# Side-chain replacements in a minibinder against a DUF721 domain-containing protein

This site posed a problem of mixed chemistry: a binder had to cover a helical stretch of leucines and isoleucines while accommodating the arginines, lysines and other polar residues around it. The target was a DUF721 domain-containing protein from unclassified Candidatus Latescibacteria, and the binder was a 90-residue helical miniprotein. All structures were modeled, so every effect on binding should be read as a prediction rather than a measurement.

Target sequence: MRESKGHPSSISELLRELISDLGIEKRLAETRVCQIWKEVVGEGLSRETAVVSIKRGRLFVKVRTPSWRNELTFLRSQIISKLNRRVGKKVVREIVFL

Starting binder: MSKLKKEVIKIIKDLKKEGIKKAKKEIKHKEDLKEIIDVIIEVADEYIDVAENIDDNPEILKDLALMGVLLYAATKKAIKLYLKAQKEAQ

Each mutant was made from, and compared with, the reference, meaning the best design up to that point, initially the starting binder. Residues belong to the binder unless labeled as the target's.

## E to R at position 46, T to P at position 75

E46, in the second helix, lay against target L28 and formed a salt bridge with target R32, while T75, in the third, grazed target L15. The predicted effect of replacing both was negative.

R46 kept the leucine contact and paired with target E25 instead, and P75 rested on target L15. Elsewhere, I54, E59 and L71 lost their contacts with target C34, K55 and I19, respectively. Proline may have distorted its helix, although the charge reversal could also have contributed.

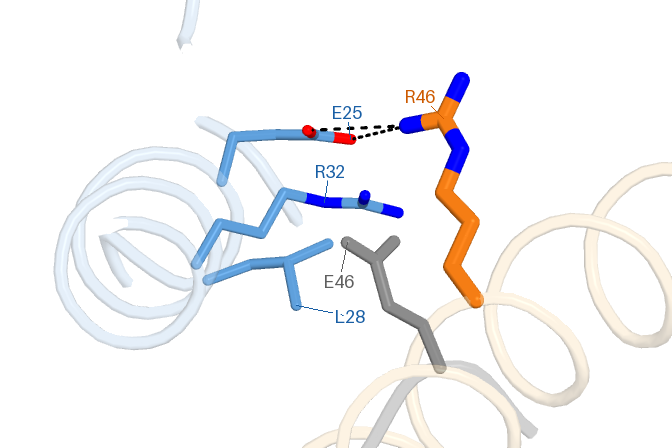
E to R at position 46, with the old side chain gray, the new one orange, and target E25, L28 and R32 blue. Only one of the repeated predictions is pictured each time, with dashes for its possible hydrogen bonds; the discussion ignores those that don't recur across predictions.

## V to I at position 50

V50 sat in the second helix against target T31 and Q35. Enlarging it had an essentially neutral predicted effect. I50 met target L28, T31 and R32, suggesting that the extra methyl group fitted but merely redistributed the packing.

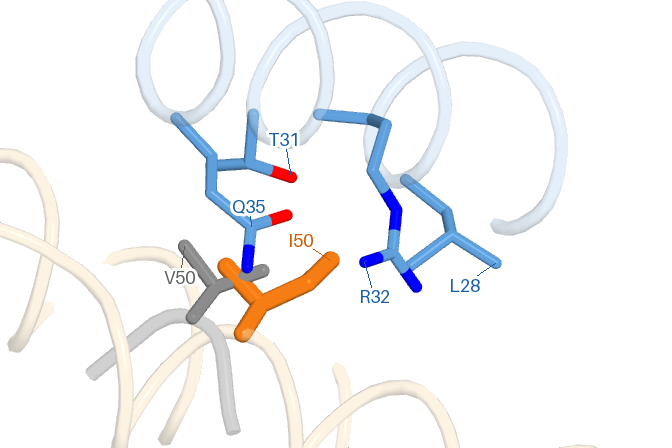
V to I at position 50, beside target L28, T31, R32 and Q35.

## I to M at position 60, M to G at position 67, L to Y at position 70

Along the third helix, I60 contacted target C34 and S53, M67 target R27, and L70 target I24. Together, the replacements were predicted to be neutral.

M60 reached target C34 and V52, Y70 retained target I24, and G67 had no stable partner. The I54 and E59 contacts disappeared. Gains and losses may have canceled, but they could not be separated.

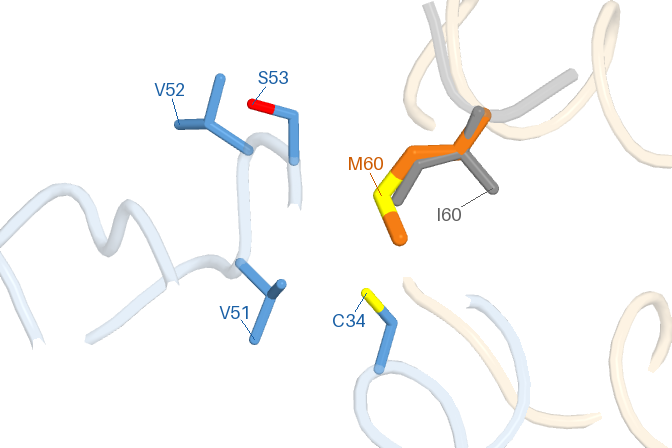
I to M at position 60, with target C34, V51, V52 and S53.

## E to Y at position 42, E to W at position 46, L to E at position 66

In the second helix, E42 paired with target R16, and E46 engaged target L28 and R32. L66, in the third, brushed target R27. The predicted effect was strongly negative.

The mutant could not be placed reliably on the target. Exchanging two arginine partners for bulky aromatics was a plausible cause, though E66 could not be excluded.

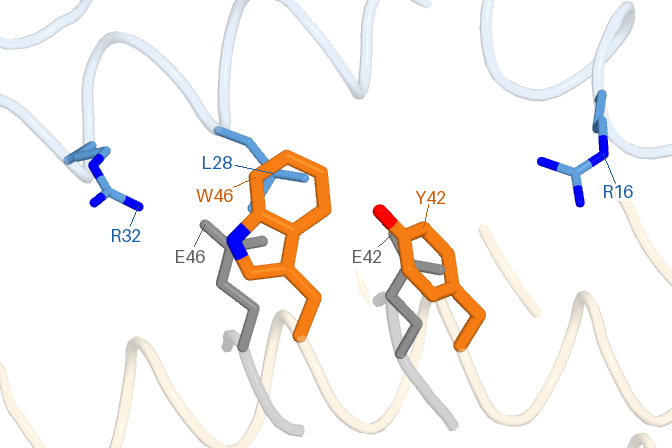
E to W at position 46 and E to Y at position 42, near target R16, L28 and R32.

## E to D at position 42

This replacement shortened the acidic partner of target R16 by one methylene group. Predicted binding hardly changed. D42 preserved the salt bridge, probably because the flexible arginine could adapt to either length.

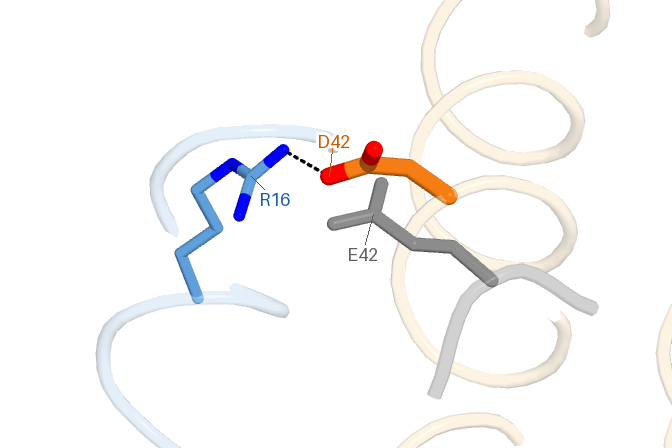
E to D at position 42, opposite target R16.

## E to V at position 46, N to D at position 53

E46 contacted target L28 and R32, and N53, farther along the same helix, skimmed target Q35. The net predicted effect was neutral.

V46 only grazed the old partners, and V50 lost target T31, but D53 lay against target Q35 and hydrogen-bonded to it. Either the salt bridge from position 46 was dispensable or the new bond compensated.

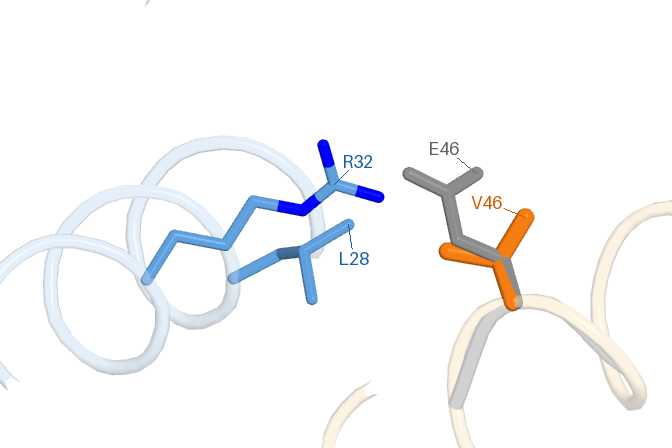
E to V at position 46, near target L28 and R32, with the old binder superimposed on the new pose.

## D to N at position 32, A to W at position 78, Y to I at position 82

D32, in the second helix, lightly touched target I11. In the third, A78 nestled against target L14 and L15, and Y82 against target I11. A strongly negative predicted effect followed, with no dependable model of the complex.

Tryptophan may have been too large for the space that alanine occupied, but this replacement was not tested alone.

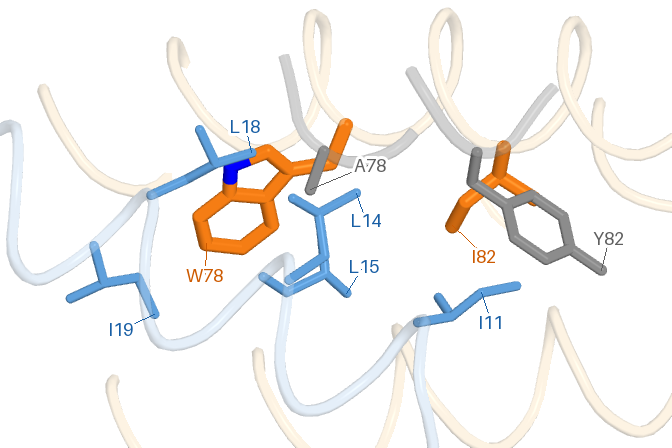
A to W at position 78 and Y to I at position 82, with target I11, L14, L15, L18 and I19.

## E to S at position 42, Y to H at position 82

E42 supplied the salt bridge to target R16, and Y82 covered target I11. This mutant's predicted effect was negligible.

H82 maintained the packing, whereas S42 scarcely reached the arginine. That salt bridge therefore seemed to contribute little, making its loss alone an unlikely explanation for the earlier mutant containing Y42.

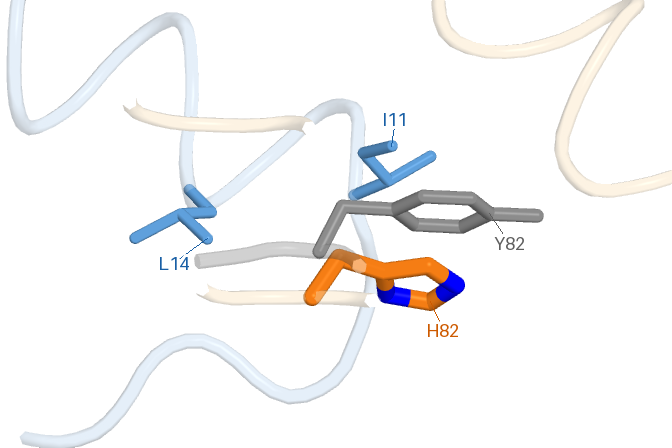
Y to H at position 82, beside target I11 and L14.

## I to L at position 27, L to K at position 81

Loop residue I27 touched target I11, and L81, in the third helix, touched target L14. The prediction remained about level with the reference.

L27 kept its partner, while K81 made only glancing contact. Y82 gained target S10, and E59 lost target K55. Position 81 probably lay near enough to solvent to tolerate a charge.

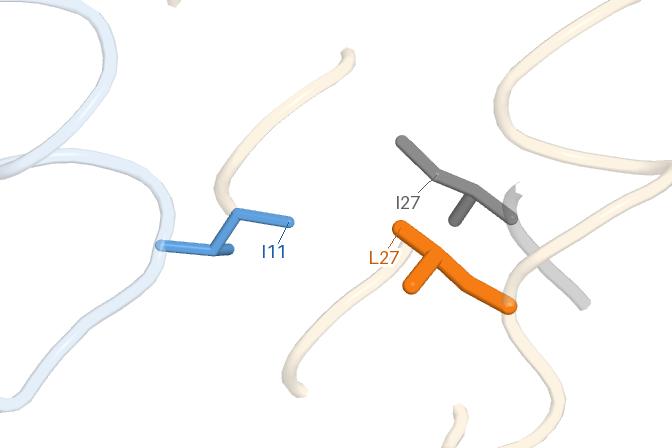
I to L at position 27, next to target I11.

## E to S at position 59, A to K at position 78

E59, early in the third helix, formed a salt bridge with target K55, and A78 faced target L14 and L15. Here the predicted effect was large and negative, and the binding arrangement became uncertain.

Forcing a long, charged side chain against leucines would be costly. The result echoed the mutant containing W78, although neither isolated that position.

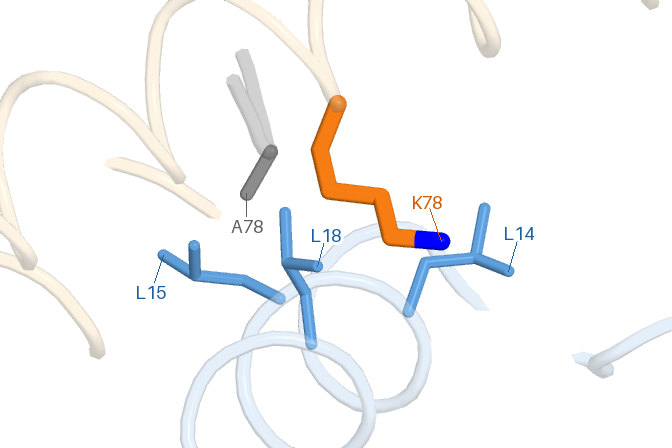
A to K at position 78, with target L14, L15 and L18.

## I to Q at position 60, T to R at position 75

I60 rested on target C34 and S53, while T75 was just within reach of target L15. The pair had a strongly negative predicted effect.

No trustworthy complex emerged. Arginine may have crowded the hydrophobic surface, or glutamine may have been too polar where isoleucine and methionine had fitted.

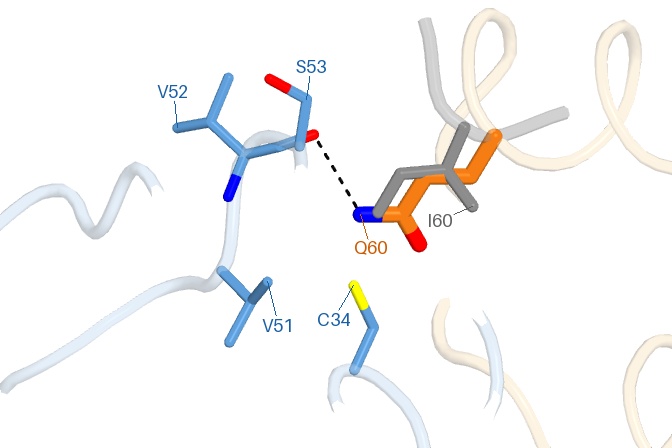
I to Q at position 60, near target C34, V51, V52 and S53.

## E to M at position 59

This replacement removed only the charge that paired with target K55. Its predicted effect was neutral, although M59 merely brushed target V52 and S53. The salt bridge appeared expendable, which strengthened the case against K78 in the earlier mutant containing S59.

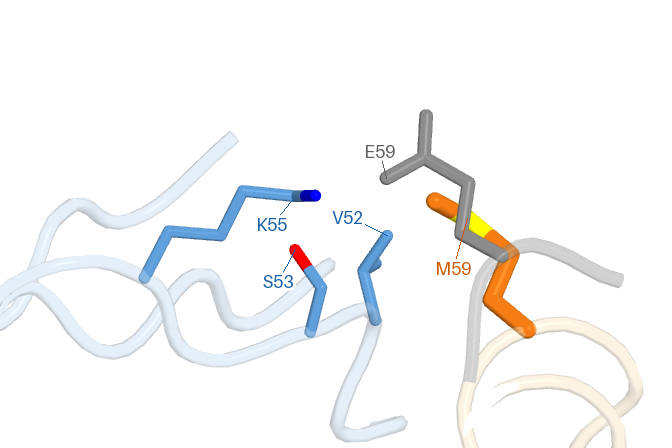
E to M at position 59, with target V52, S53 and K55.

## E to L at position 35

E35, in the second helix, made marginal contact with target S10, I11 and S12. Little change in binding was predicted. L35 remained just as marginal, and I54 lost target C34. The position was probably too peripheral to reward added hydrophobicity.

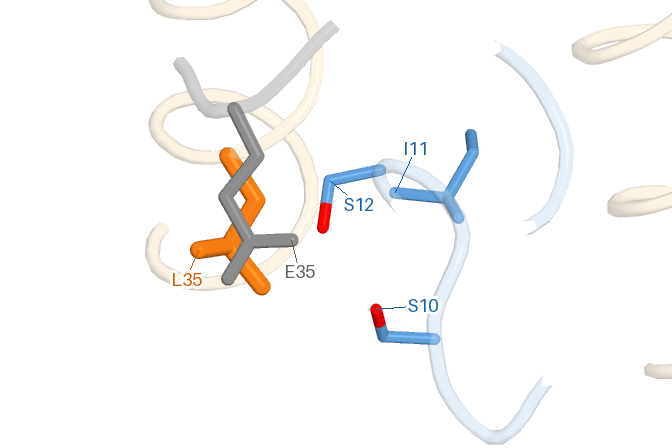
E to L at position 35, beside target S10, I11 and S12.

## E to Q at position 46, D to E at position 49

E46 touched target L28 and paired with target R32, while D49, one helical turn away, hydrogen-bonded to target Q35. The predicted effect was positive, and this mutant became the reference.

E49 took over the salt bridge while keeping the hydrogen bond, and Q46 grazed target L28. Glutamate's longer reach likely let one side chain serve both partners, though neither replacement was tested separately.

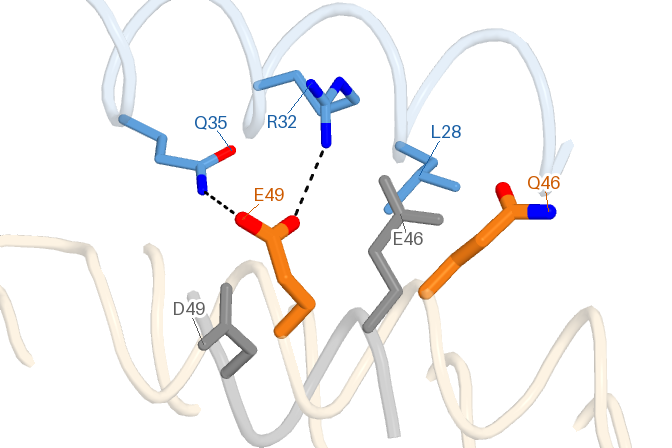
E to Q at position 46 and D to E at position 49, with target L28, R32 and Q35.

## Y to F at position 47

Y47, in the second helix, lay across target I24 and L28. Removing its hydroxyl had a positive predicted effect, so F47 was carried forward with Q46 and E49.

The ring kept both partners, while V43 loosened its contact with target I19. The contacts did not explain the gain, but phenylalanine may have avoided the cost of burying a polar group.

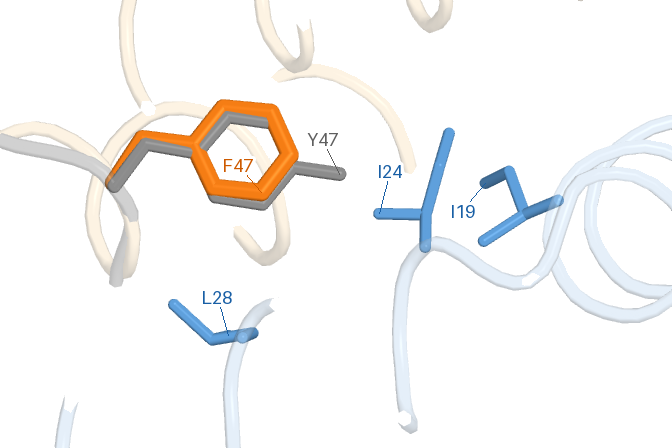
Y to F at position 47, near target I19, I24 and L28.

## V to Y at position 43, V to I at position 50, N to S at position 53

In the reference's second helix, V43 skimmed target I19, V50 contacted target T31 and R32, and N53 brushed target Q35. The combined predicted effect was positive, and all three replacements were kept.

Y43 spread over target I19, E25 and L28, hydrogen-bonding to the glutamate. I50 met target R32 and Q35, and S53 hydrogen-bonded to the latter. Because I50 alone had been neutral in the starting binder, Y43 or S53 seemed the likelier contributor, without either being isolated.

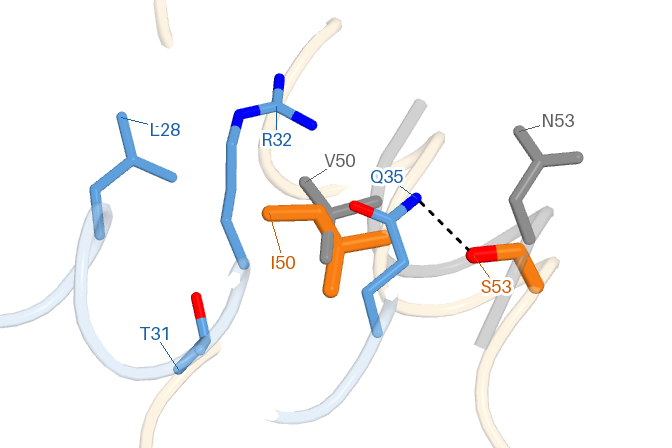
V to I at position 50 and N to S at position 53, with target L28, T31, R32 and Q35.

## The final design and the site's preferences

The last mutant was the best overall. With Y43, Q46, F47, E49, I50 and S53, all in the second helix, its predicted improvement over the start was large and its interface was modeled with confidence.

Final binder: MSKLKKEVIKIIKDLKKEGIKKAKKEIKHKEDLKEIIDVIIEYADQFIEIAESIDDNPEILKDLALMGVLLYAATKKAIKLYLKAQKEAQ

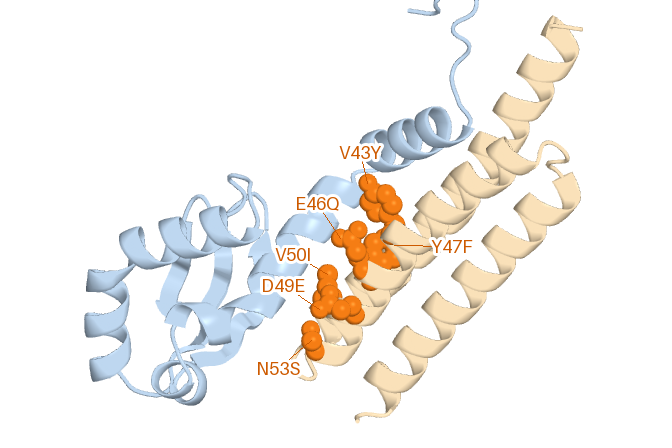
The final complex, with the target pale blue, the binder pale orange and the replaced side chains as orange spheres.

The predictions favored continuous nonpolar coverage: I27, I36, V39, A78 and Y82 around target I11, L14 and L15, and F47, M67, L70 and L71 around target I19, I24 and L28. Position 78 appeared to need a small side chain, position 47 suited a ring without a hydroxyl, and position 60 a hydrophobic group beside target C34. Tyrosine fitted position 43, where its hydroxyl found target E25.

On the polar side, the favored combination placed Q46, E49 and S53 against target R32 and Q35, while N57 bonded to the backbone of target V51 and V52. Salt bridges to target R16 and K55 seemed optional. With the caveat that each came alongside other replacements, the predictions argued against bulk or charge at position 78, proline or arginine at 75, glutamine at 60, and tryptophan or arginine at 46.